Client: The target is ribosomal protein S18 acetylase RimI, from Actinomycetota: MPTVDLTPLPPGAAGELLTLQRAAYVTEAQLYDDVRLPALVQTLAELEHELTTGSCLAARAGSRLVGAVRTRERDGVLHVGRLVVAPDLQGHGIGTRLLLAAEQATGLPRATLFTGARSTANLRLYGRHGYVESHRERVRPGLELVHLVKELRPTEGGSGG

The starting minibinder is: MKEITKEEEERIIKEKGIKLLESKNKFIRAIIIYDEENGEIYFFIEEYDKKDRSKVKIYYDVQKKN

This is the structural model for those sequences.
Amino acid sequence: MPTVDLTPLPPGAAGELLTLQRAAYVTEAQLYDDVRLPALVQTLAELEHELTTGSCLAARAGSRLVGAVRTRERDGVLHVGRLVVAPDLQGHGIGTRLLLAAEQATGLPRATLFTGARSTANLRLYGRHGYVESHRERVRPGLELVHLVKELRPTEGGSGG
Amino acid sequence: MKEITKEEEERIIKEKGIKLLESKNKFIRAIIIYDEENGEIYFFIEEYDKKDRSKVKIYYDVQKKN
């Protein structure tokens, strides 16, 4: 397993990020039998716009982008999305490192995210890291989203209350 | 992404060489080619017909690495 470094997404990396995102979502395409999922059909221009409105943390093995996570702070909540890891490097903890780094980068007390109800690997990952289901959203037949929340309270203690 | 023919996909793969990251699902496959010489990354997704594996729809896109 190569050495993997986490940094903010460098300028100019949107094309590589789009390709990584698409590669990582092939598993979802296979699960839902659908090559038209939003993450697969997103355009470069749409992704570039999304990147201007939030933050993106990248995982790199040398010059190769091998993972990423996007966040947005809104209404006092950290919204975490598009956690992706290169298919050939999955199962080595890169997703966990990205998720925890995103959580530690915010001063906000709560994070939220969502994933498909049939995306059991994602649900297990988030559950292991303290995310609990808050509600479900039926988008269409065959696609139900599970929304999860996590209270992000560092161990600063209760001295100031 | 654009739909292309199997013949056009094969021509691009032959021209750009081989650097593939393939999925192993038998009906939906993805191919990625890193063209380091031109700083380009090709992504192909292939959707095979479940009743006739000789039938495939192929979509692709090209992105700049930088």

Consultant: All the structures and binding effects here are computed predictions, not measurements.

Client: The first design is Ala30Leu, on the binder's second strand, where alanine rests against target Val26. What happens?

Consultant: It scores far below the starting design, which remains the parent, the best so far. The binder can no longer be placed reliably, perhaps because leucine needs more room than Val26 leaves.

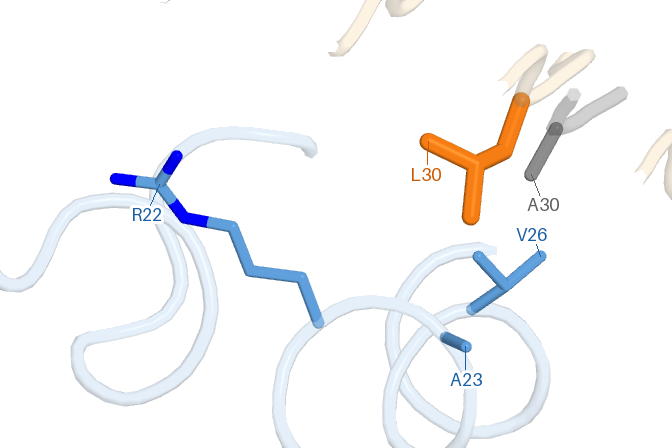
Ala30Leu near target Arg22, Ala23 and Val26, with the old side chain gray, the new one orange and target residues blue. Dashes in these pictures mark polar contacts in a single prediction; the description keeps to bonds found in a majority of the models.

Client: What about Gln63Ala? This fourth-strand glutamine touches target Gly15, Leu18 and Leu44.

Consultant: The predicted effect is strongly negative. Alanine keeps no stable contact, probably being too short to reach that helical patch.

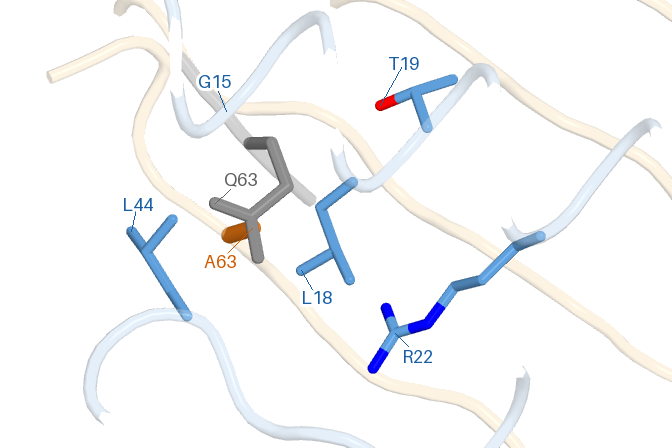
Gln63Ala near target Gly15, Leu18 and Leu44.

Client: Phe43Thr replaces a third-strand ring lying against target Arg22 and Val26.

Consultant: The modelled interface improves, and this becomes the parent. Threonine touches Arg22 and hydrogen-bonds to it. The binder shifts, bringing its Leu21 to target Thr19 and its Ser23 to target Ala23, while its Ala30 leaves Val26. The gain may reflect the new seating as much as the bond.

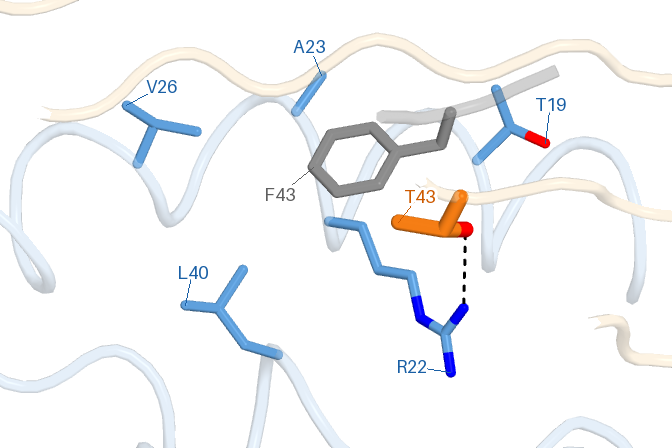
Phe43Thr beside target Arg22, Ala23 and Val26.

Client: And Tyr34Glu + Gln63Phe? The second-strand tyrosine covers target Gly15 and Glu16; the glutamine now touches target Leu18, Thr43 and Leu44, hydrogen-bonding to Leu44's backbone.

Consultant: This is expected to be a much weaker binder. Glutamate loses the tyrosine's contacts, possibly repelled by Glu16. Phenylalanine meets Gly15, Leu18 and Leu44 but lacks the hydrogen bond. Either edit could be responsible.

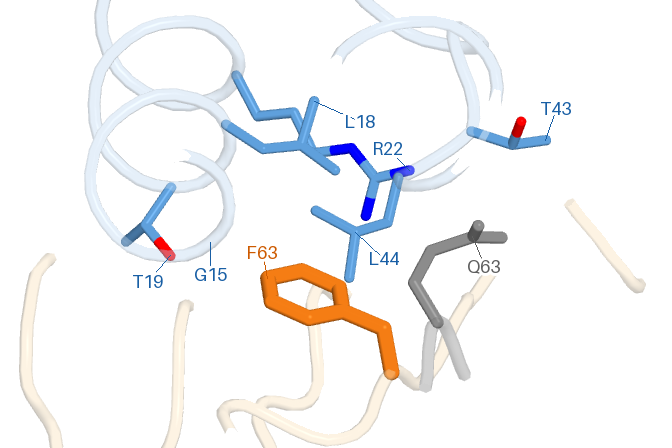
Gln63Phe near target Gly15, Leu18, Thr43 and Leu44.

Client: Thr43Leu + Gln63Glu changes the side chains bonded to target Arg22 and Leu44.

Consultant: The modelled interface deteriorates sharply. Both hydrogen bonds go and the binder moves. Leucine lies against target Arg22 and Ala23, while glutamate gains a backbone hydrogen bond to target Thr19 but sits beside target Glu16, where like charges probably repel.

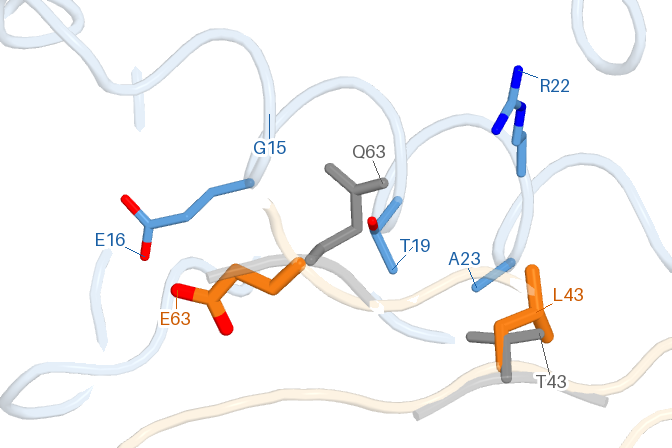
Thr43Leu + Gln63Glu near target Glu16, Thr19 and Arg22, with the old binder laid onto the new pose.

Client: In Lys24Arg + Asp61Tyr, the loop lysine only grazes target Val26, and the fourth-strand aspartate forms a salt bridge with target Arg22.

Consultant: The pair scores far below the parent, with no dependable binding arrangement. Removing Arg22's charged partner is the likelier cause, though that edit is not isolated.

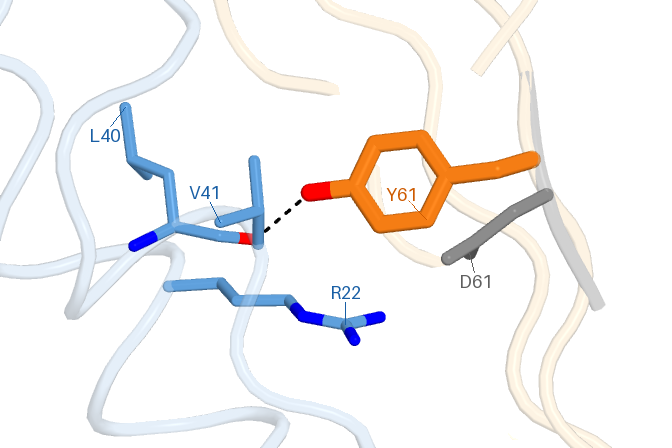
Asp61Tyr near target Arg22, Leu40 and Val41.

Client: How does Phe27Tyr + Tyr59Val fare? The loop phenylalanine touches target Gln30 and bonds to it through its backbone; the fourth-strand tyrosine meets target Val35.

Consultant: It is expected to hurt. The backbone bond survives, but valine loses steady contact with Val35. Reduced packing at either site could explain it.

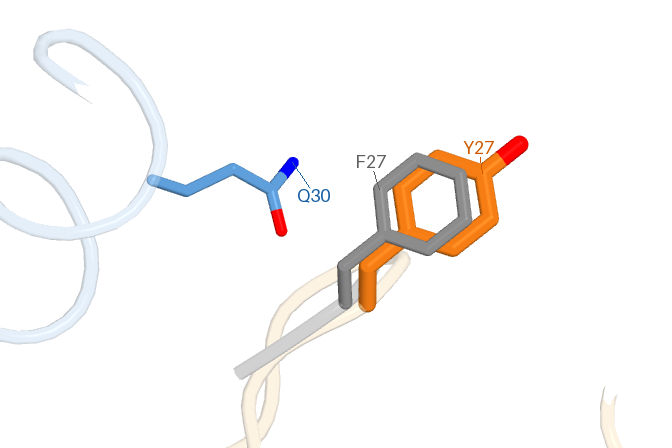
Phe27Tyr beside target Gln30.

Client: Phe27Tyr + Tyr34Arg repeats that loop edit and replaces the ring over target Gly15 and Glu16.

Consultant: Here the predicted effect is strongly negative. The bond to target Gln30 stays, but arginine finds no lasting partner despite the nearby Glu16, and binder Ile41 leaves target Leu18. Lost packing may matter more than charge.

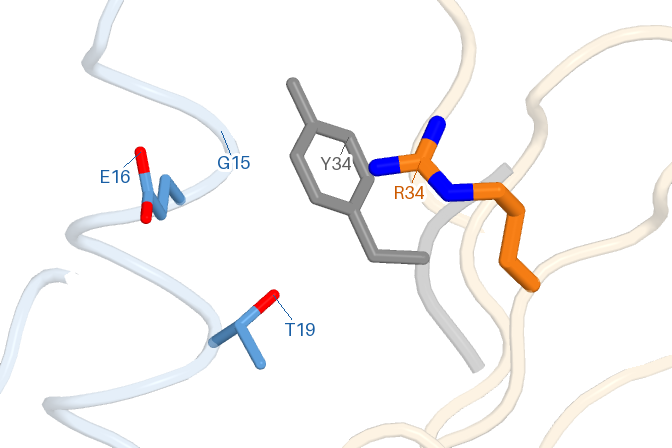
Tyr34Arg near target Gly15, Glu16 and Thr19.

Client: Leu21Asp + Phe27Arg changes a first-strand leucine touching target Thr19 and Ala23, plus the phenylalanine at target Gln30.

Consultant: It scores below the parent. Arginine trades the Gln30 contacts for a salt bridge with target Asp33. Aspartate holds nothing, and binder Ser23 loses contacts too. The bridge apparently cannot repay those losses.

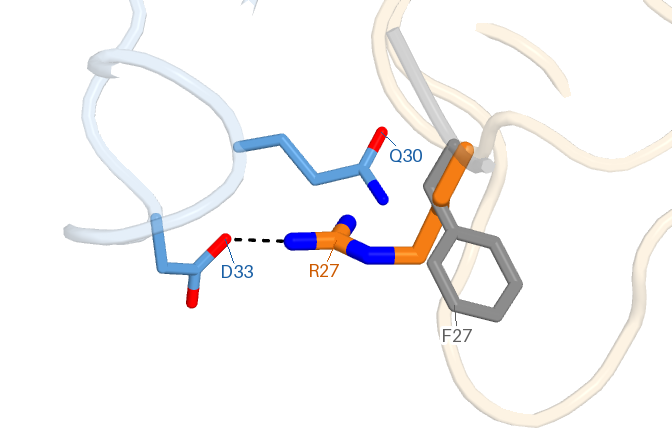
Phe27Arg with target Gln30 and Asp33.

Client: Leu21Trp + Glu47Asp changes that same leucine and a third-strand glutamate that touches target Val35 near target Asp33.

Consultant: This is expected to be a stronger binder, and both edits carry forward. Tryptophan spans target Ala23 and Pro87, and binder Ala30 regains target Val26. Aspartate keeps both the Val35 contact and the like-charge neighbor, so the broad ring is the more plausible contributor, although the edits are not separated.

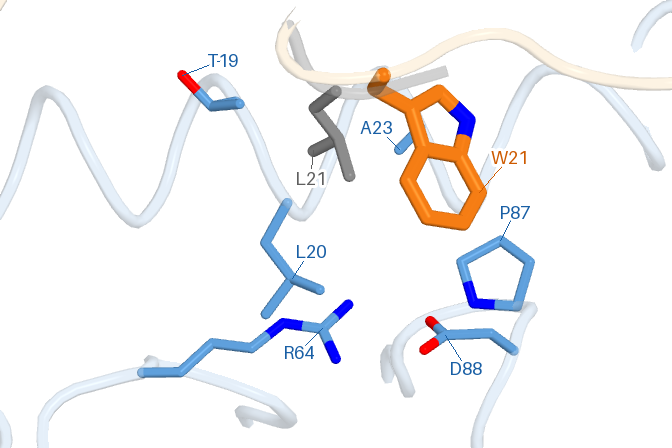
Leu21Trp near target Thr19, Ala23 and Pro87.

Client: What of Ile28Phe + Ile32Val + Tyr59Asn? On the binder's second strand, Ile28 touches target Ala29, Gln30, Asp33 and Val35, with a backbone bond to Gln30, and Ile32 touches target Arg22 and Ala23. The tyrosine meets Val35.

Consultant: The modelled interface deteriorates greatly. Phenylalanine keeps most of the packing, but the two smaller residues hardly reach the target. The binder shifts, and its positions 26 to 28 lose their backbone bonds to Gln30, probably an important anchor.

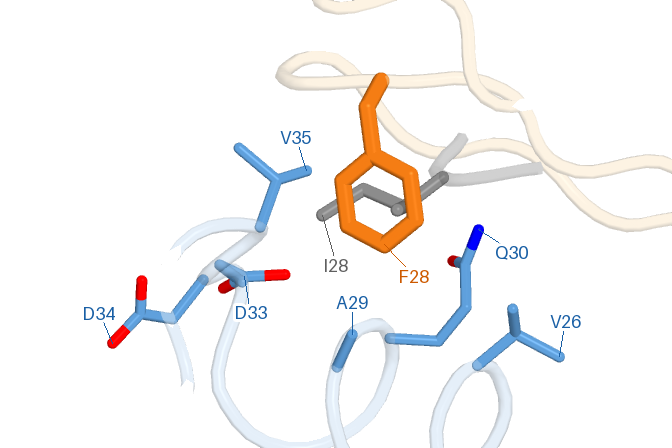
Ile28Phe among target Ala29, Gln30, Asp33 and Val35.

Client: Consider Asn25Asp + Tyr34Asp + Gln63Phe. The loop asparagine touches target Gln30, the tyrosine target Gly15 and Glu16, and the glutamine target Leu18, Thr43 and the Leu44 backbone.

Consultant: It scores about level, so the parent stays. Binder Asp25 still touches Gln30, binder Asp34 disengages, and phenylalanine meets target Gly15, Leu18, Arg22 and Leu44. That packing may offset the losses; the binder's Tyr34 is evidently not indispensable.

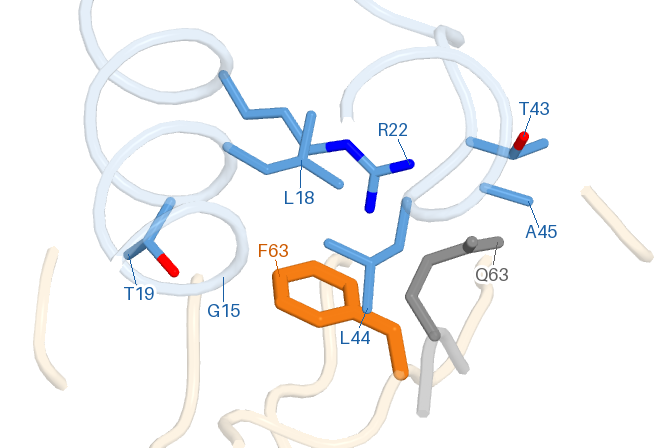
Gln63Phe near target Gly15, Leu18, Arg22 and Leu44.

Client: In Met1Ile + Lys26Tyr, the terminal methionine brushes target Arg22, Leu40 and Val41, and the loop lysine's backbone bonds to target Gln30.

Consultant: The predicted effect is negative. Isoleucine skims target Arg36 and tyrosine keeps the bond, so the contacts offer no clear explanation.

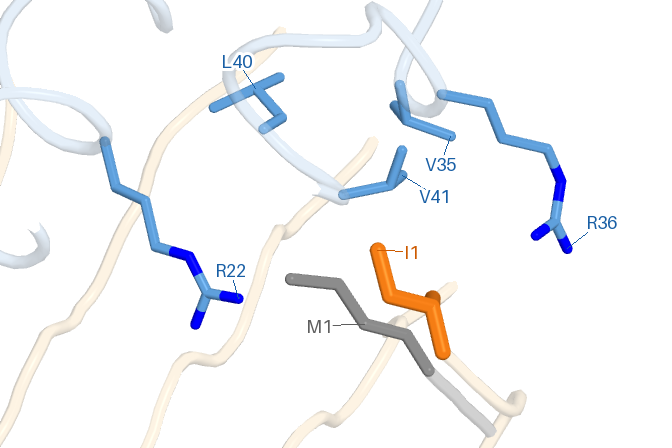
Met1Ile near target Arg22, Arg36, Leu40 and Val41.

Client: And Phe27Ser alone, where the binder's backbone bonds to target Gln30?

Consultant: It scores far below the parent. Serine has no persistent contact, not even that bond. A ring may help shape this loop, since tyrosine preserves the bond while arginine and serine lose it.

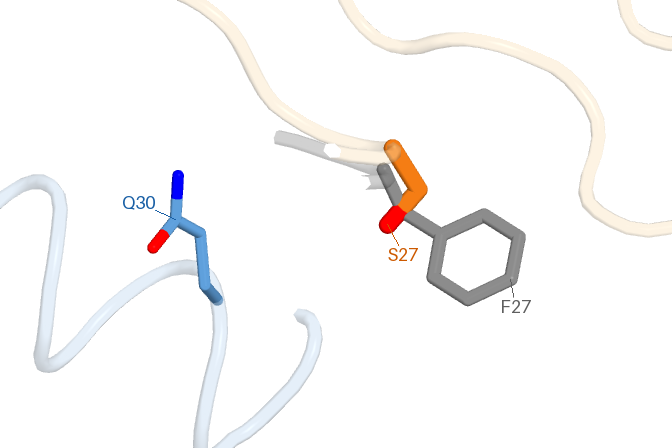
Phe27Ser beside target Gln30.

Client: Lys26Gln + Ile32Phe + Ile41Met changes, respectively, the residue bonded to target Gln30, one against target Arg22 and Ala23, and a third-strand residue against target Gly15 and Leu18.

Consultant: A much weaker binder is expected. Phenylalanine adds target Thr19 and methionine moves onto it, but binder positions 26 and 27 lose their Gln30 bonds, and binder Thr43 its Arg22 bond. Extra bulk may disturb the fit.

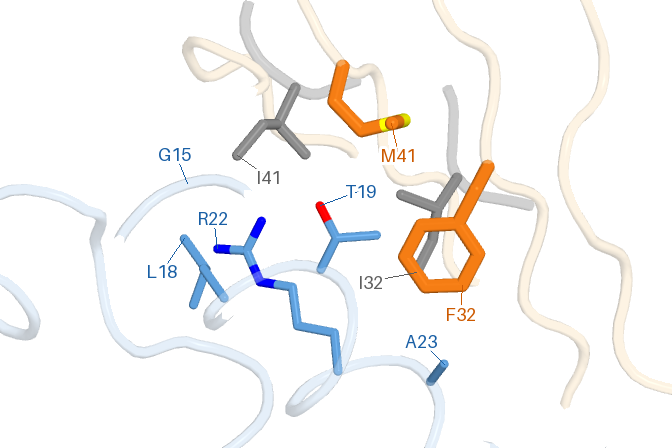
Ile32Phe + Ile41Met near target Leu18, Thr19, Arg22 and Ala23.

Client: How about Thr43Phe + Ile45Val + Gln63Tyr? Threonine bonds to target Arg22, the third-strand isoleucine touches target Val35 and Leu40, and glutamine meets target Leu18, Thr43 and Leu44.

Consultant: Together they are expected to help, giving a new parent. Phenylalanine rests on target Arg22 and Ala23, and valine keeps the isoleucine's contacts. Tyrosine covers target Gly15, Leu18 and Leu44 and hydrogen-bonds to target Thr19, so its polar-tipped ring may suit this patch. No edit earns sole credit, and since threonine earlier beats phenylalanine at 43, that preference may depend on context.

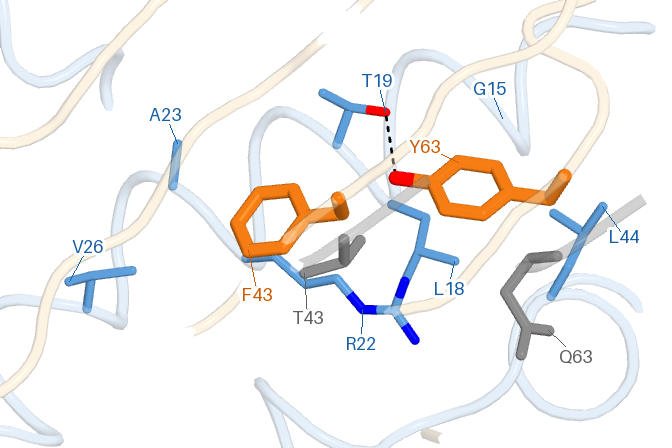
Thr43Phe + Gln63Tyr near target Leu18, Thr19, Arg22, Ala23 and Leu44.

Client: Ala30Ile + Phe43Glu + Asp61Trp replaces the alanine at target Val26, the ring at target Arg22 and Ala23, and Arg22's salt-bridge partner.

Consultant: The design scores far below the parent, and its placement is uncertain. Crowding at Val26 and losing the aspartate would fit earlier results, but the causes cannot be separated.

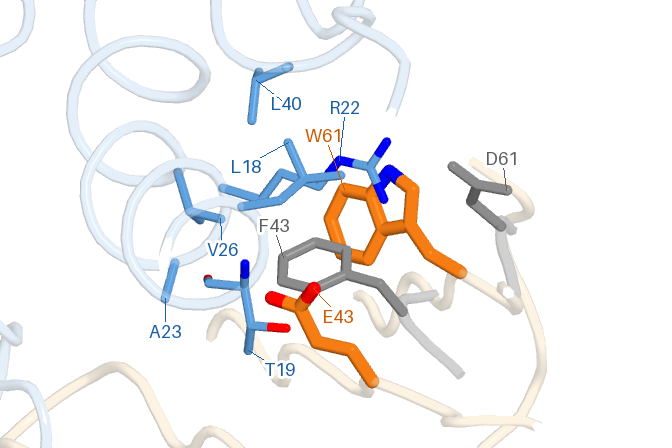
Phe43Glu + Asp61Trp near target Arg22, Ala23 and Val26.

Client: In Asn25Asp + Lys26Pro + Ile32Thr, asparagine bonds to target Val26's backbone and touches target Gln30, lysine's backbone bonds to Gln30, and isoleucine now touches target Thr19.

Consultant: The predicted effect is roughly neutral, and the parent stays. Aspartate keeps only the Gln30 packing, proline disengages, threonine grazes Thr19, and binder Phe27 loses its Gln30 bond. New packing may compensate: binder Trp21 and Phe43 reach Val26, and Phe43 also meets target Leu40.

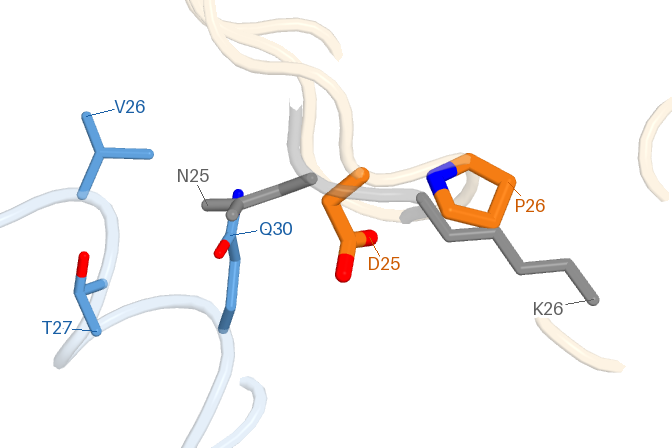
Asn25Asp + Lys26Pro near target Val26, Thr27 and Gln30.

Client: Which design is best overall?

Consultant: The one carrying Leu21Trp + Ile45Val + Glu47Asp + Gln63Tyr, with Phe43 restored. It scores far above the start, with a confidently predicted interface: MKEITKEEEERIIKEKGIKLWESKNKFIRAIIIYDEENGEIYFFVEDYDKKDRSKVKIYYDVYKKN

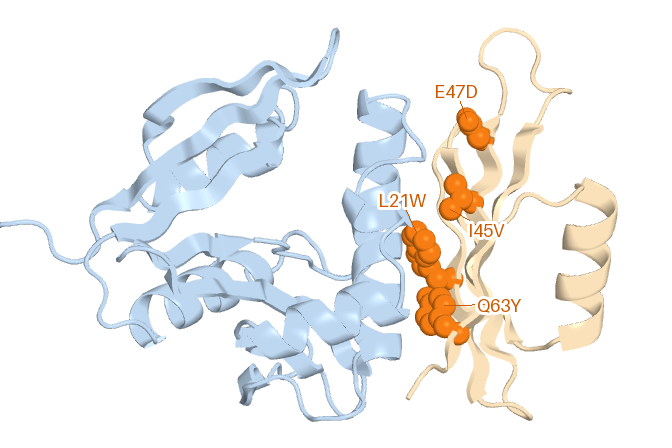
The final complex, with the target pale blue, the binder pale orange and side chains that differ from the start as orange spheres.

Client: What does this target want from a binder?

Consultant: The predictions favor broad rings at binder positions 21 and 63: tryptophan against target Ala23 and Pro87, and tyrosine against target Leu18 and Leu44, bonding to Thr19. Both arrive alongside other edits. Around target Arg22, they favor binder Asp61 for the salt bridge and phenylalanine or threonine at 43, with a small Ala30 facing target Val26. Binder Ile28, Val45 and Tyr59 supply nonpolar packing around target Val35. The binder's backbone at 26 to 28 holds target Gln30, apparently helped by a ring at 27, though some of those bonds can go without a net cost.

They disfavor leucine at 30, serine at 27 and alanine at 63. Less certainly, combined edits argue against replacing binder Asp61 with a ring, shrinking Tyr59, enlarging 28 or 32, or putting acids at 21 or 63.